# A minibinder at the surface of a CASTOR ACT domain-containing protein

The starting design is a 72-residue minibinder that lays one helix and part of a β-sheet against its target, a CASTOR ACT domain-containing protein.

Target sequence: MSVADHQTLRVLEGRYVLERAVSDVGVAADGEVLAAVRGPDGGARMRRRDEAEDAWVALWNGDEAHPPDATGMLAAIVAPLAAGKVPVWVAASFDGDLVLIPVDRADEACELLRRAGHRVVG

Starting design: SMKIKVKVTLLGEKDGFKDYRLSLIDVDNPSKKATFYATVNSERNLEKMIEAAKVLFKNDMYDEGGRLSFSN

Folding the sequences together gives this model.
């Protein structure tokens, strides 16, 4: 039994919108930006917009310590969602990982994760 | 069982984070290919992103043109 297959995932408060990051990704001090990626076209970021209709909700697995040699932690969250064809946006962080899912698929996604063996709280 | 070739290209580095392009191709069906971008601050996080990218690739979870953007 792998620790990766039985993770606790917390649904973070708020809704996030995926936007093109301008060339100034250094605006990471903007407290409304949850995560960003840089790329040749400026990249992308998830910004909190609680009123947005085309929004994402965020799942966080970092409330419990991960063994430093654990493998497959992020993949184990993504796999049941990908098998269910639920779109995801993912970010790996220092203390855990973020997996964002469309708000209109959130109930289905959480059920897929629970059926895979994960605990979803919030 | 799909065989995936992954090419990891370092694009840049800023504020302790490295920016990577992950180029994935199905070895036995080279017309299937995708590009993922990751901005990470450790090799462990890069490996997590590579593993996630492979899962998404196997399940055809990438946009028209074979590109996805995700990160940290």

The binder's helix, from Arg44 to Asn59, covers a largely nonpolar surface that includes target Leu74, Val78, Val88 and Ala92, while its strands meet the target loop carrying Arg38 and Pro40. All structures and binding outcomes here are computed rather than measured. Each trial alters the current lead, the best design so far, and residues belong to the binder unless assigned to the target.

## The helix face

Trial 1 makes Lys48Tyr, replacing a lysine that lies against target Leu74 and forms a salt bridge with target Asp97. The change is predicted to be strongly destabilizing for binding. No reliable pose emerges, plausibly because a rigid, neutral ring cannot supply both lysine's flexible hydrocarbon stem and its charged tip.

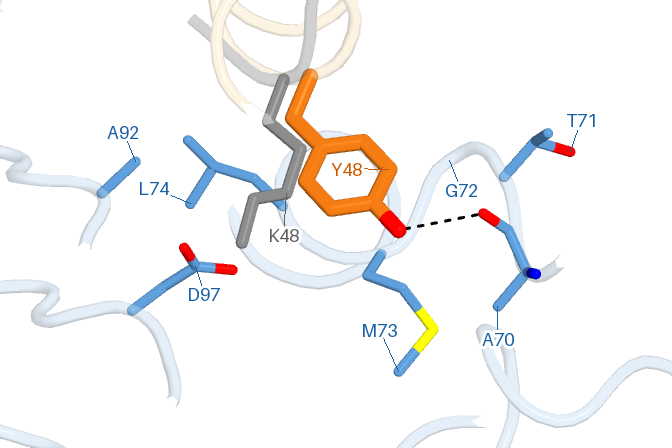
Lys48Tyr near target Leu74, Ala92 and Asp97, with the old side chain gray, the new one orange and target residues blue. These views use one predicted model apiece and draw its polar contacts as dashes; the discussion ignores those that don't recur across predictions.

Trial 2, Val55Leu, enlarges a side chain resting on target Val78 and Ala79. With leucine present, the binder's hold is expected to loosen greatly. The binder cannot be placed with confidence, which suggests that the longer side chain fits poorly against the target helix.

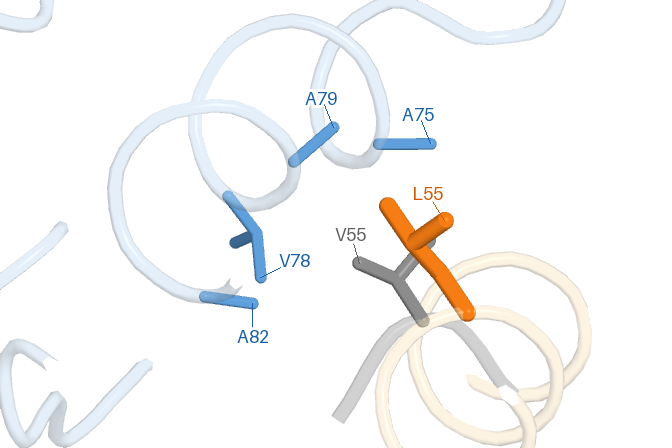
Val55Leu beside target Ala75, Val78 and Ala79.

Trial 3, Asn45Arg, replaces an asparagine that touches target Ala92 and hydrogen-bonds to the backbone of target Ser93. Introducing arginine sharply decreases predicted affinity. The pose becomes uncertain, perhaps because arginine is too long for a site so near the target backbone.

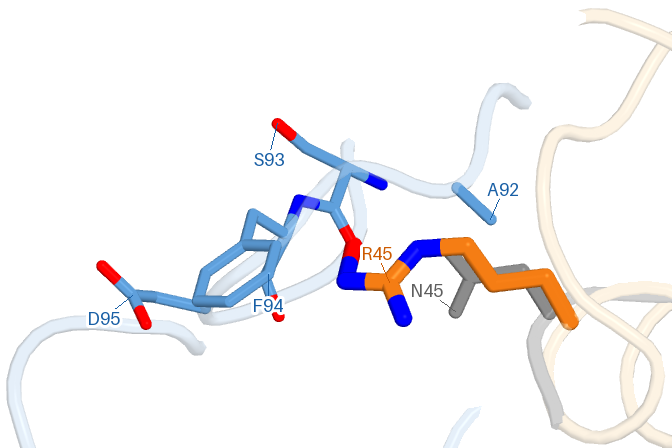
Asn45Arg beside target Ala92, Ser93 and Phe94.

Trial 4, Asn45Asp + Met49Leu, changes the same asparagine and a methionine lying along target Val90, Ala91 and Ala92. For this variant, the computed strength of binding grows substantially, and it becomes the current lead. Asp45 contacts target Ala92 and Ser93, and Leu49 rests on target Ala92. Lys48 gains a hydrogen bond to the backbone of target Ser93, while Glu51 loses one to target Gly72. The new bond and the less flexible leucine may outweigh placing Asp45 near the like charge of target Asp97, but this trial cannot apportion the credit.

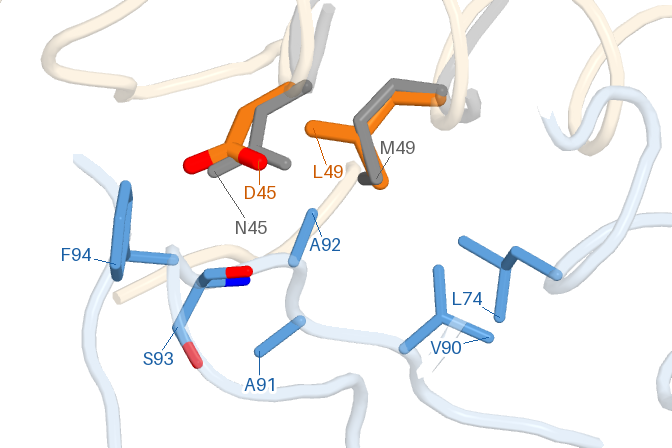
Asn45Asp + Met49Leu with target Leu74 and Val90 through Phe94.

## The terminal loop and the target strand

Trial 5, Phe70Pro, replaces a loop phenylalanine that touches target Trp89. Against the current lead, it is predicted to win on binding, and it is carried forward with Asp45 and Leu49. Pro70 meets target Trp56, Val88 and Trp89. Phe36 also gains contact with target Val90, although Thr39 leaves target Val37. Proline stacks well on aromatic rings and restricts its own backbone, and either property could help seat the loop.

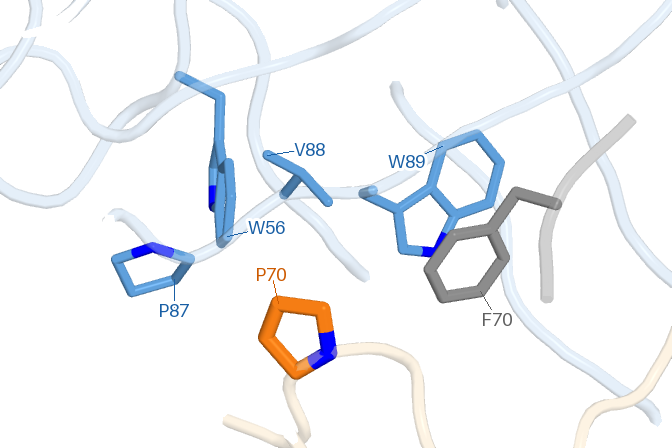
Phe70Pro near target Trp56, Val88 and Trp89, with the old binder laid onto the new pose.

Trial 6 changes the binder by Asp45Leu + Leu49Ser. In the current lead, Asp45 touches target Ala92 and Ser93, and Leu49 touches target Leu74 and Ala92. What follows is a large predicted impairment. The pose shifts: Leu45 meets target Ser93 and Phe94, Ser49 only grazes target Ala92, and Ala52 parts from target Leu74. A small polar serine probably leaves the nonpolar center underfilled, though Leu45 may share the blame.

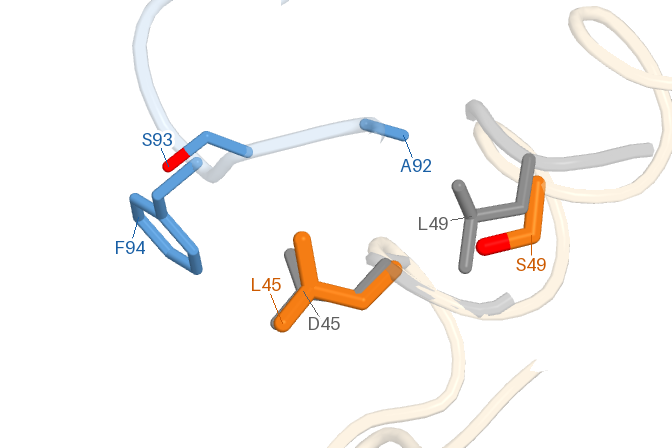
Asp45Leu + Leu49Ser near target Ala92, Ser93 and Phe94, with the old binder laid onto the new pose.

## The sheet and the loop after the helix

Trial 7 is Asp19Met + Met61Ala. Asp19 forms a salt bridge with target Arg38, and Met61 lies against target Ala82 and Lys85. The computed verdict is a severe destabilization of binding. Met19 still touches target Arg38 but cannot pair with its charge, and Ala61 reaches only target Ala82. The binder moves, and Lys14 and Phe17 lose their backbone hydrogen bonds to target Arg38. Weakening two separate anchors together is the likely cause.

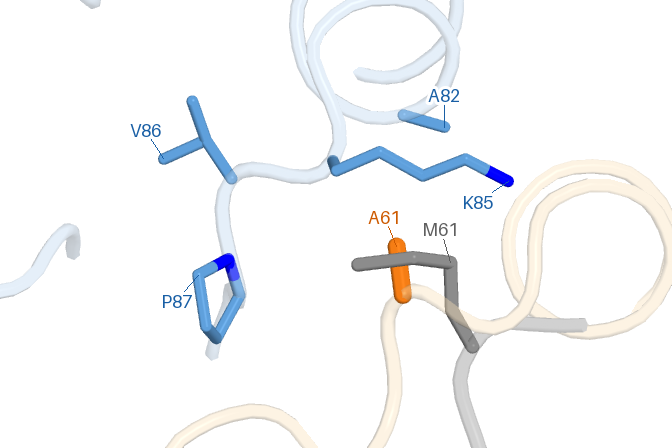
Met61Ala beside target Ala82 and Lys85.

Trial 8 is Phe17Val + Tyr37Arg. The backbone of Phe17 bonds to target Arg38, and the ring of Tyr37 rests on target Pro40. Provided both changes are present, the modelled hold loosens drastically. No dependable pose remains. Arginine may be a poor substitute for a ring against proline, or valine may disturb the sheet.

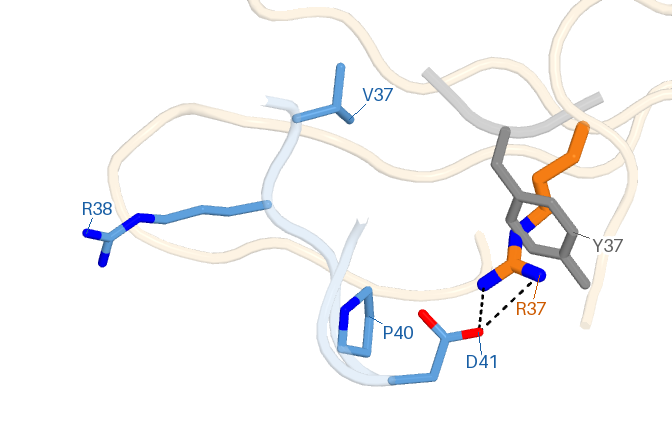
Tyr37Arg beside target Arg38, Pro40 and Asp41.

## The helix center and its margin

Trial 9, Lys48Val + Leu49Met, removes the lysine paired with target Asp97 and the leucine touching target Leu74 and Ala92. Introducing the pair greatly decreases predicted affinity, and the binder's placement becomes unreliable. Methionine was compatible with binding in the starting model, so suspicion falls mainly on valine, which can make neither the salt bridge nor lysine's hydrogen bond.

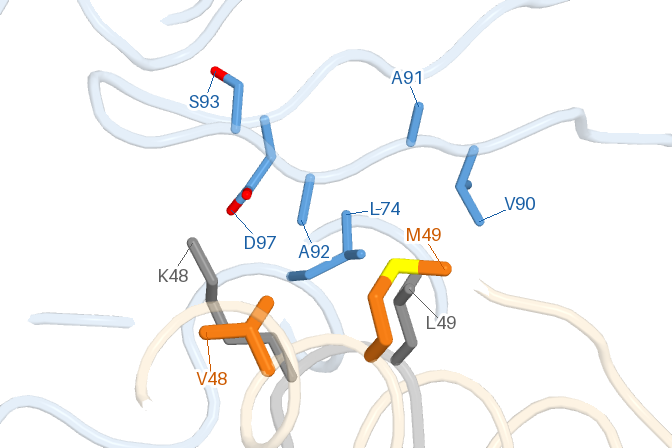
Lys48Val + Leu49Met near target Leu74, Ala92 and Asp97.

Trial 10, Leu49Gln + Ala52Val, alters two residues that both contact target Leu74. For this variant, the expected strength of binding shrinks markedly. Val52 reaches target Val78 as well as Leu74, but Gln49 only brushes target Val90 through Ala92. Leu56 loses target Val88, and Pro70 loses target Trp89. A polar amide probably suits this surface poorly, and valine's extra bulk may prop the helix away.

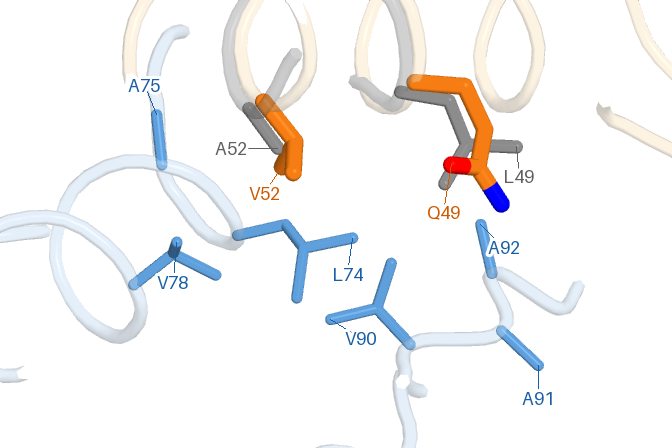
Leu49Gln + Ala52Val near target Leu74, Val78 and Ala92.

Trial 11, Asp45Asn + Glu51Asp, restores asparagine beside target Ala92 and Ser93 and shortens a glutamate that scarcely reaches target Ala75. Against the current lead, the pair is predicted to lose on binding. Asn45 bonds to the backbone of target Ser93 again, while Lys48 gives up its own bond there. Phe36 and Pro70 also lose contact with target Val90 and Trp89, respectively, which suggests poorer seating along the target strand.

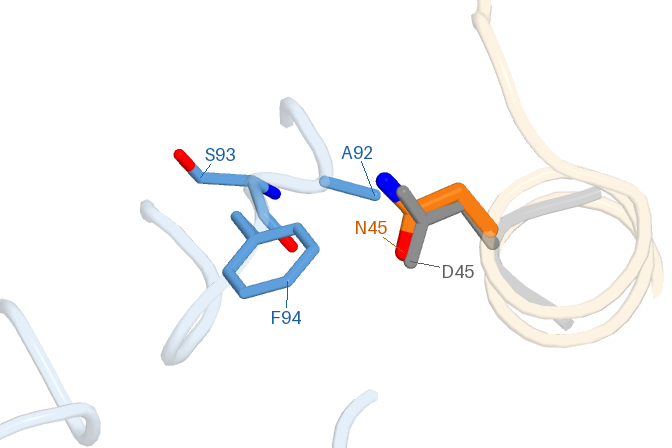
Asp45Asn beside target Ala92, Ser93 and Phe94.

## Aromatic sheet positions and the nonpolar surface

Trial 12 changes the binder by Tyr37Ser + Leu56Phe, where tyrosine touches target Pro40 and leucine touches target Val78 and Val88. A severe impairment of predicted binding follows, with no trustworthy pose. Serine may leave the target proline uncovered, phenylalanine may crowd the two valines, or both.

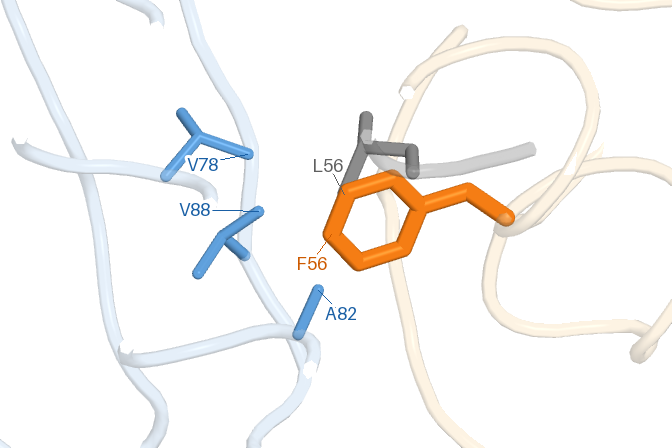
Leu56Phe beside target Val78, Ala82 and Val88.

Trial 13, Tyr37Phe, removes only the hydroxyl from the ring on target Pro40. The change is computed to be roughly neutral for binding, and the current lead keeps tyrosine. Phe37 makes the same contact, implying that the ring does the work here.

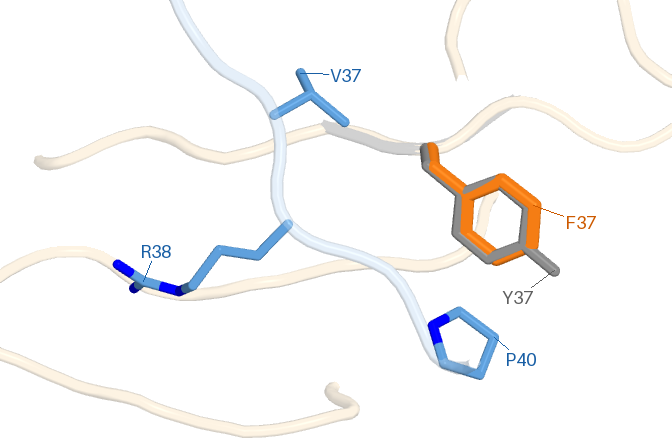
Tyr37Phe beside target Val37, Arg38 and Pro40.

Trial 14, Phe17Leu + Leu49Arg, alters a backbone partner of target Arg38 and the leucine on target Leu74 and Ala92. With both present, the binder's hold is expected to loosen considerably. Leu17 keeps the backbone bond, whereas Arg49 rests on target Val90 instead of its predecessor's partners. Phe36 loses that valine, Leu56 loses target Val88, and Arg67 trades a salt bridge with target Asp41 for contacts with target Trp56 and Pro87. A long, charged side chain in the nonpolar center is the likelier cause.

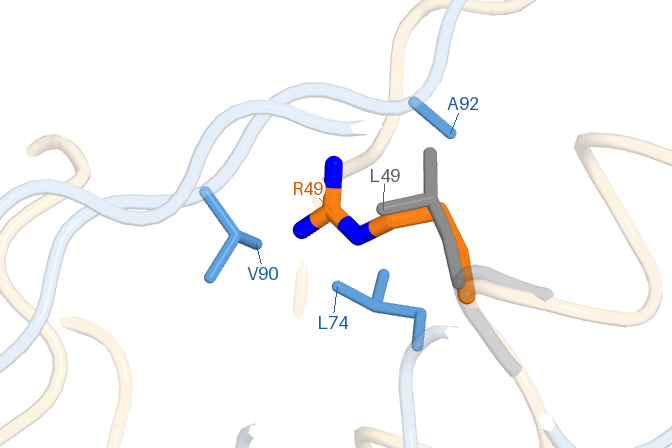
Leu49Arg beside target Leu74, Val90 and Ala92.

## The edges of the interface

Trial 15, Phe17Val + Met61Ser, changes the same partner of target Arg38 and the methionine on target Ala82 and Lys85. Introducing them steeply decreases modelled affinity and leaves the pose unresolved. Serine probably lacks methionine's nonpolar reach, but Phe17Val also featured in trial 8, so either change could be responsible.

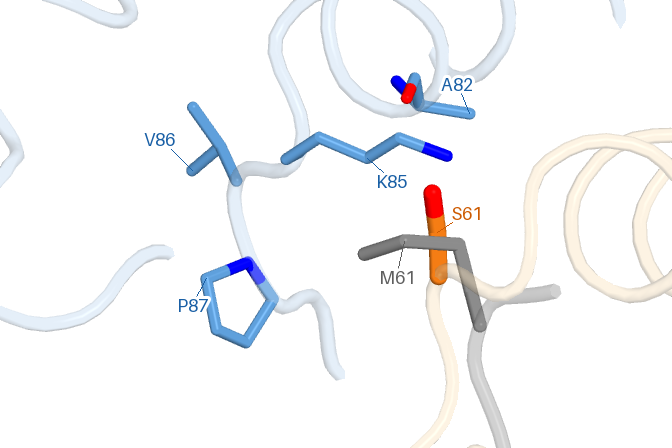
Met61Ser beside target Ala82, Lys85 and Pro87.

Trial 16, Glu51Leu + Met61Ile, replaces the glutamate skimming target Ala75 and, again, the methionine on target Ala82 and Lys85. For this variant, predicted binding strength falls sharply. Without a credible pose, contacts cannot explain the loss. Branched isoleucine may fit less well than methionine, or position 51 may prefer a polar residue.

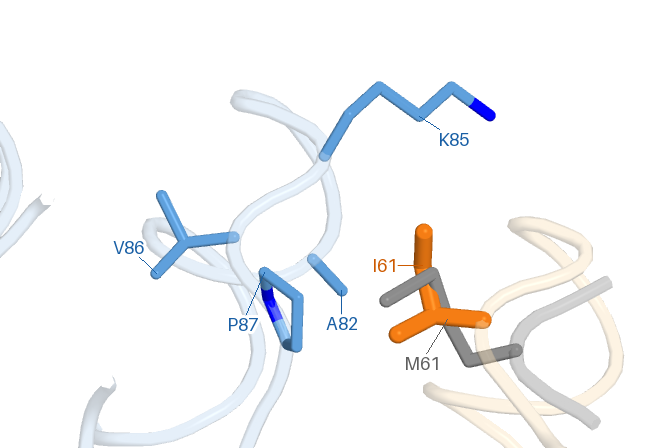
Met61Ile beside target Ala82, Lys85 and Val86.

Trial 17 is Leu11Phe + Arg44Ala. Leu11 lightly touches target Pro40, and Arg44 hydrogen-bonds to the backbone of target Pro68. Against the current lead, the pair is expected to lose on binding. Phe11 settles on target Gly39 and Pro40, but Ala44 makes no lasting contact, and Arg67 loses its salt bridge with target Asp41. The added packing apparently fails to repay the lost polar interactions.

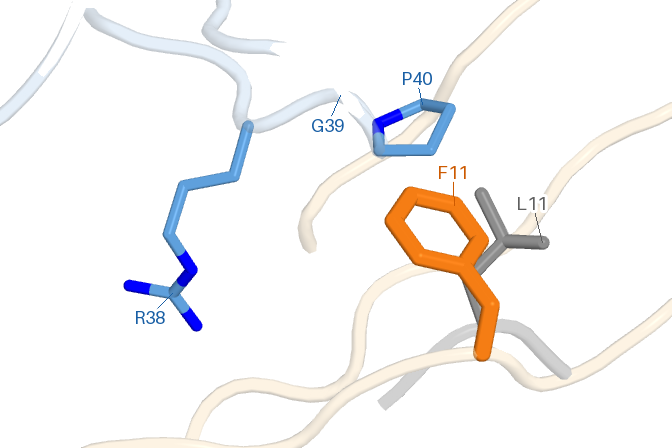
Leu11Phe beside target Arg38, Gly39 and Pro40.

## The two ends of the helix

Trial 18 changes the binder by Val55Leu once more, now in the current lead, where valine still rests on target Val78 and Ala79. A large predicted impairment follows. Leu55 keeps both contacts and adds target Ala75, Met61 gains target Val86 and Pro87, and Thr39 regains target Val37, while Phe36 loses target Val90. These contacts do not readily explain the decline, but the same outcome in two backgrounds suggests that valine's size suits the site.

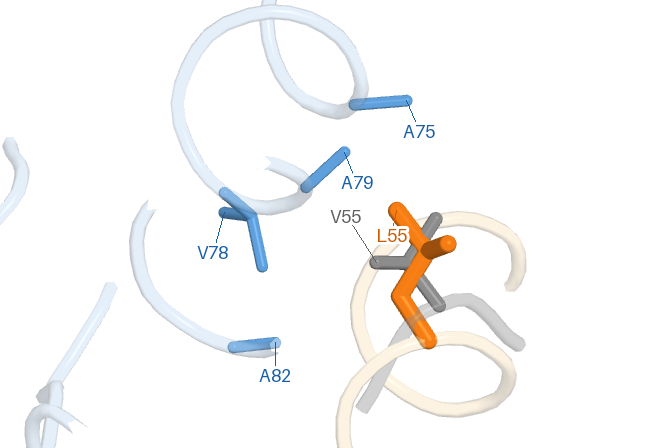
Val55Leu beside target Ala75, Val78, Ala79 and Ala82.

Trial 19, Asp45Ser + Glu51Asp, replaces the aspartate on target Ala92 and Ser93 and the glutamate near target Ala75. The predicted verdict is about neutral for binding, so the current lead stands. Ser45 touches target Ala92 and bonds to the backbone of target Ser93, Asp51 remains marginal, and Val55 gains target Ala75. This variant differs from that of trial 11 only at position 45, so serine appears preferable to asparagine, perhaps because Lys48 keeps its bond to target Ser93.

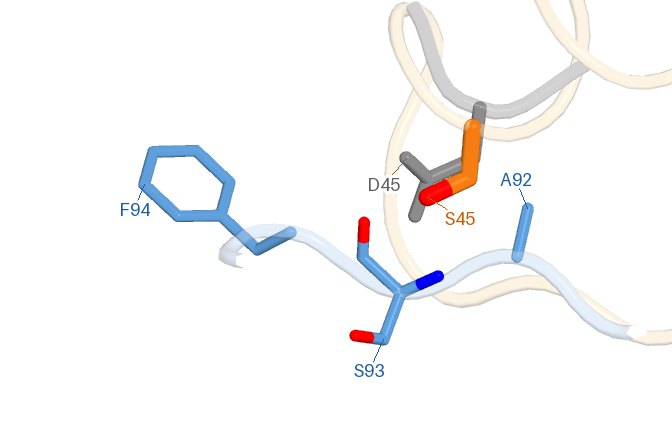
Asp45Ser beside target Ala92, Ser93 and Phe94.

## The interface as a whole

The best design overall is that of trial 5. It carries Asn45Asp + Met49Leu + Phe70Pro, has a confidently modelled interface, and is predicted to bind far better than the starting design.

Final design: SMKIKVKVTLLGEKDGFKDYRLSLIDVDNPSKKATFYATVNSERDLEKLIEAAKVLFKNDMYDEGGRLSPSN

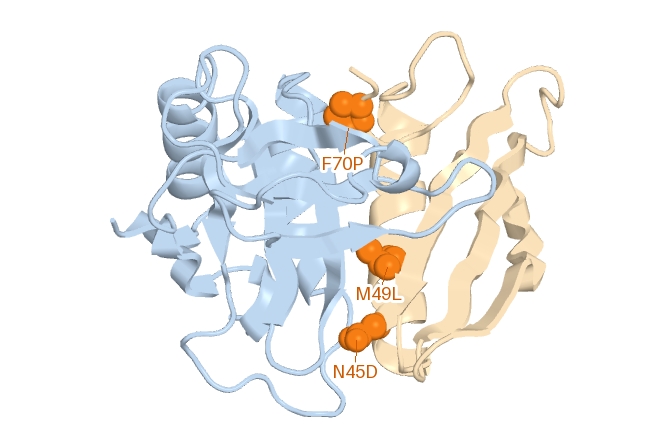
The final complex, with the target pale blue, the binder pale orange and the side chains changed by Asn45Asp + Met49Leu + Phe70Pro as orange spheres.

The predictions favor a helix with closely sized nonpolar side chains, Leu49, Ala52, Val55 and Leu56, over target Leu74, Val78, Ala79, Val88 and Ala92. Beside this patch they favor Lys48, which engages target Asp97 and Ser93, and a short polar residue at position 45, with aspartate or serine ahead of asparagine.

Around the helix, they favor proline at position 70 against target Trp56 and Trp89, and tyrosine or phenylalanine at position 37 against target Pro40. Asp19 and the backbone bonds to target Arg38 appear worth keeping, as do Arg44 and Met61, although that evidence comes only from paired changes.

The predictions argue most directly against tyrosine at position 48, arginine at 45 and leucine at 55. Paired changes also caution against polar or charged residues at 49, more bulk at 52 or 56, and shorter or branched side chains at 61. Added contacts alone are a poor guide on this target, since several variants gain them and are still predicted to bind less well.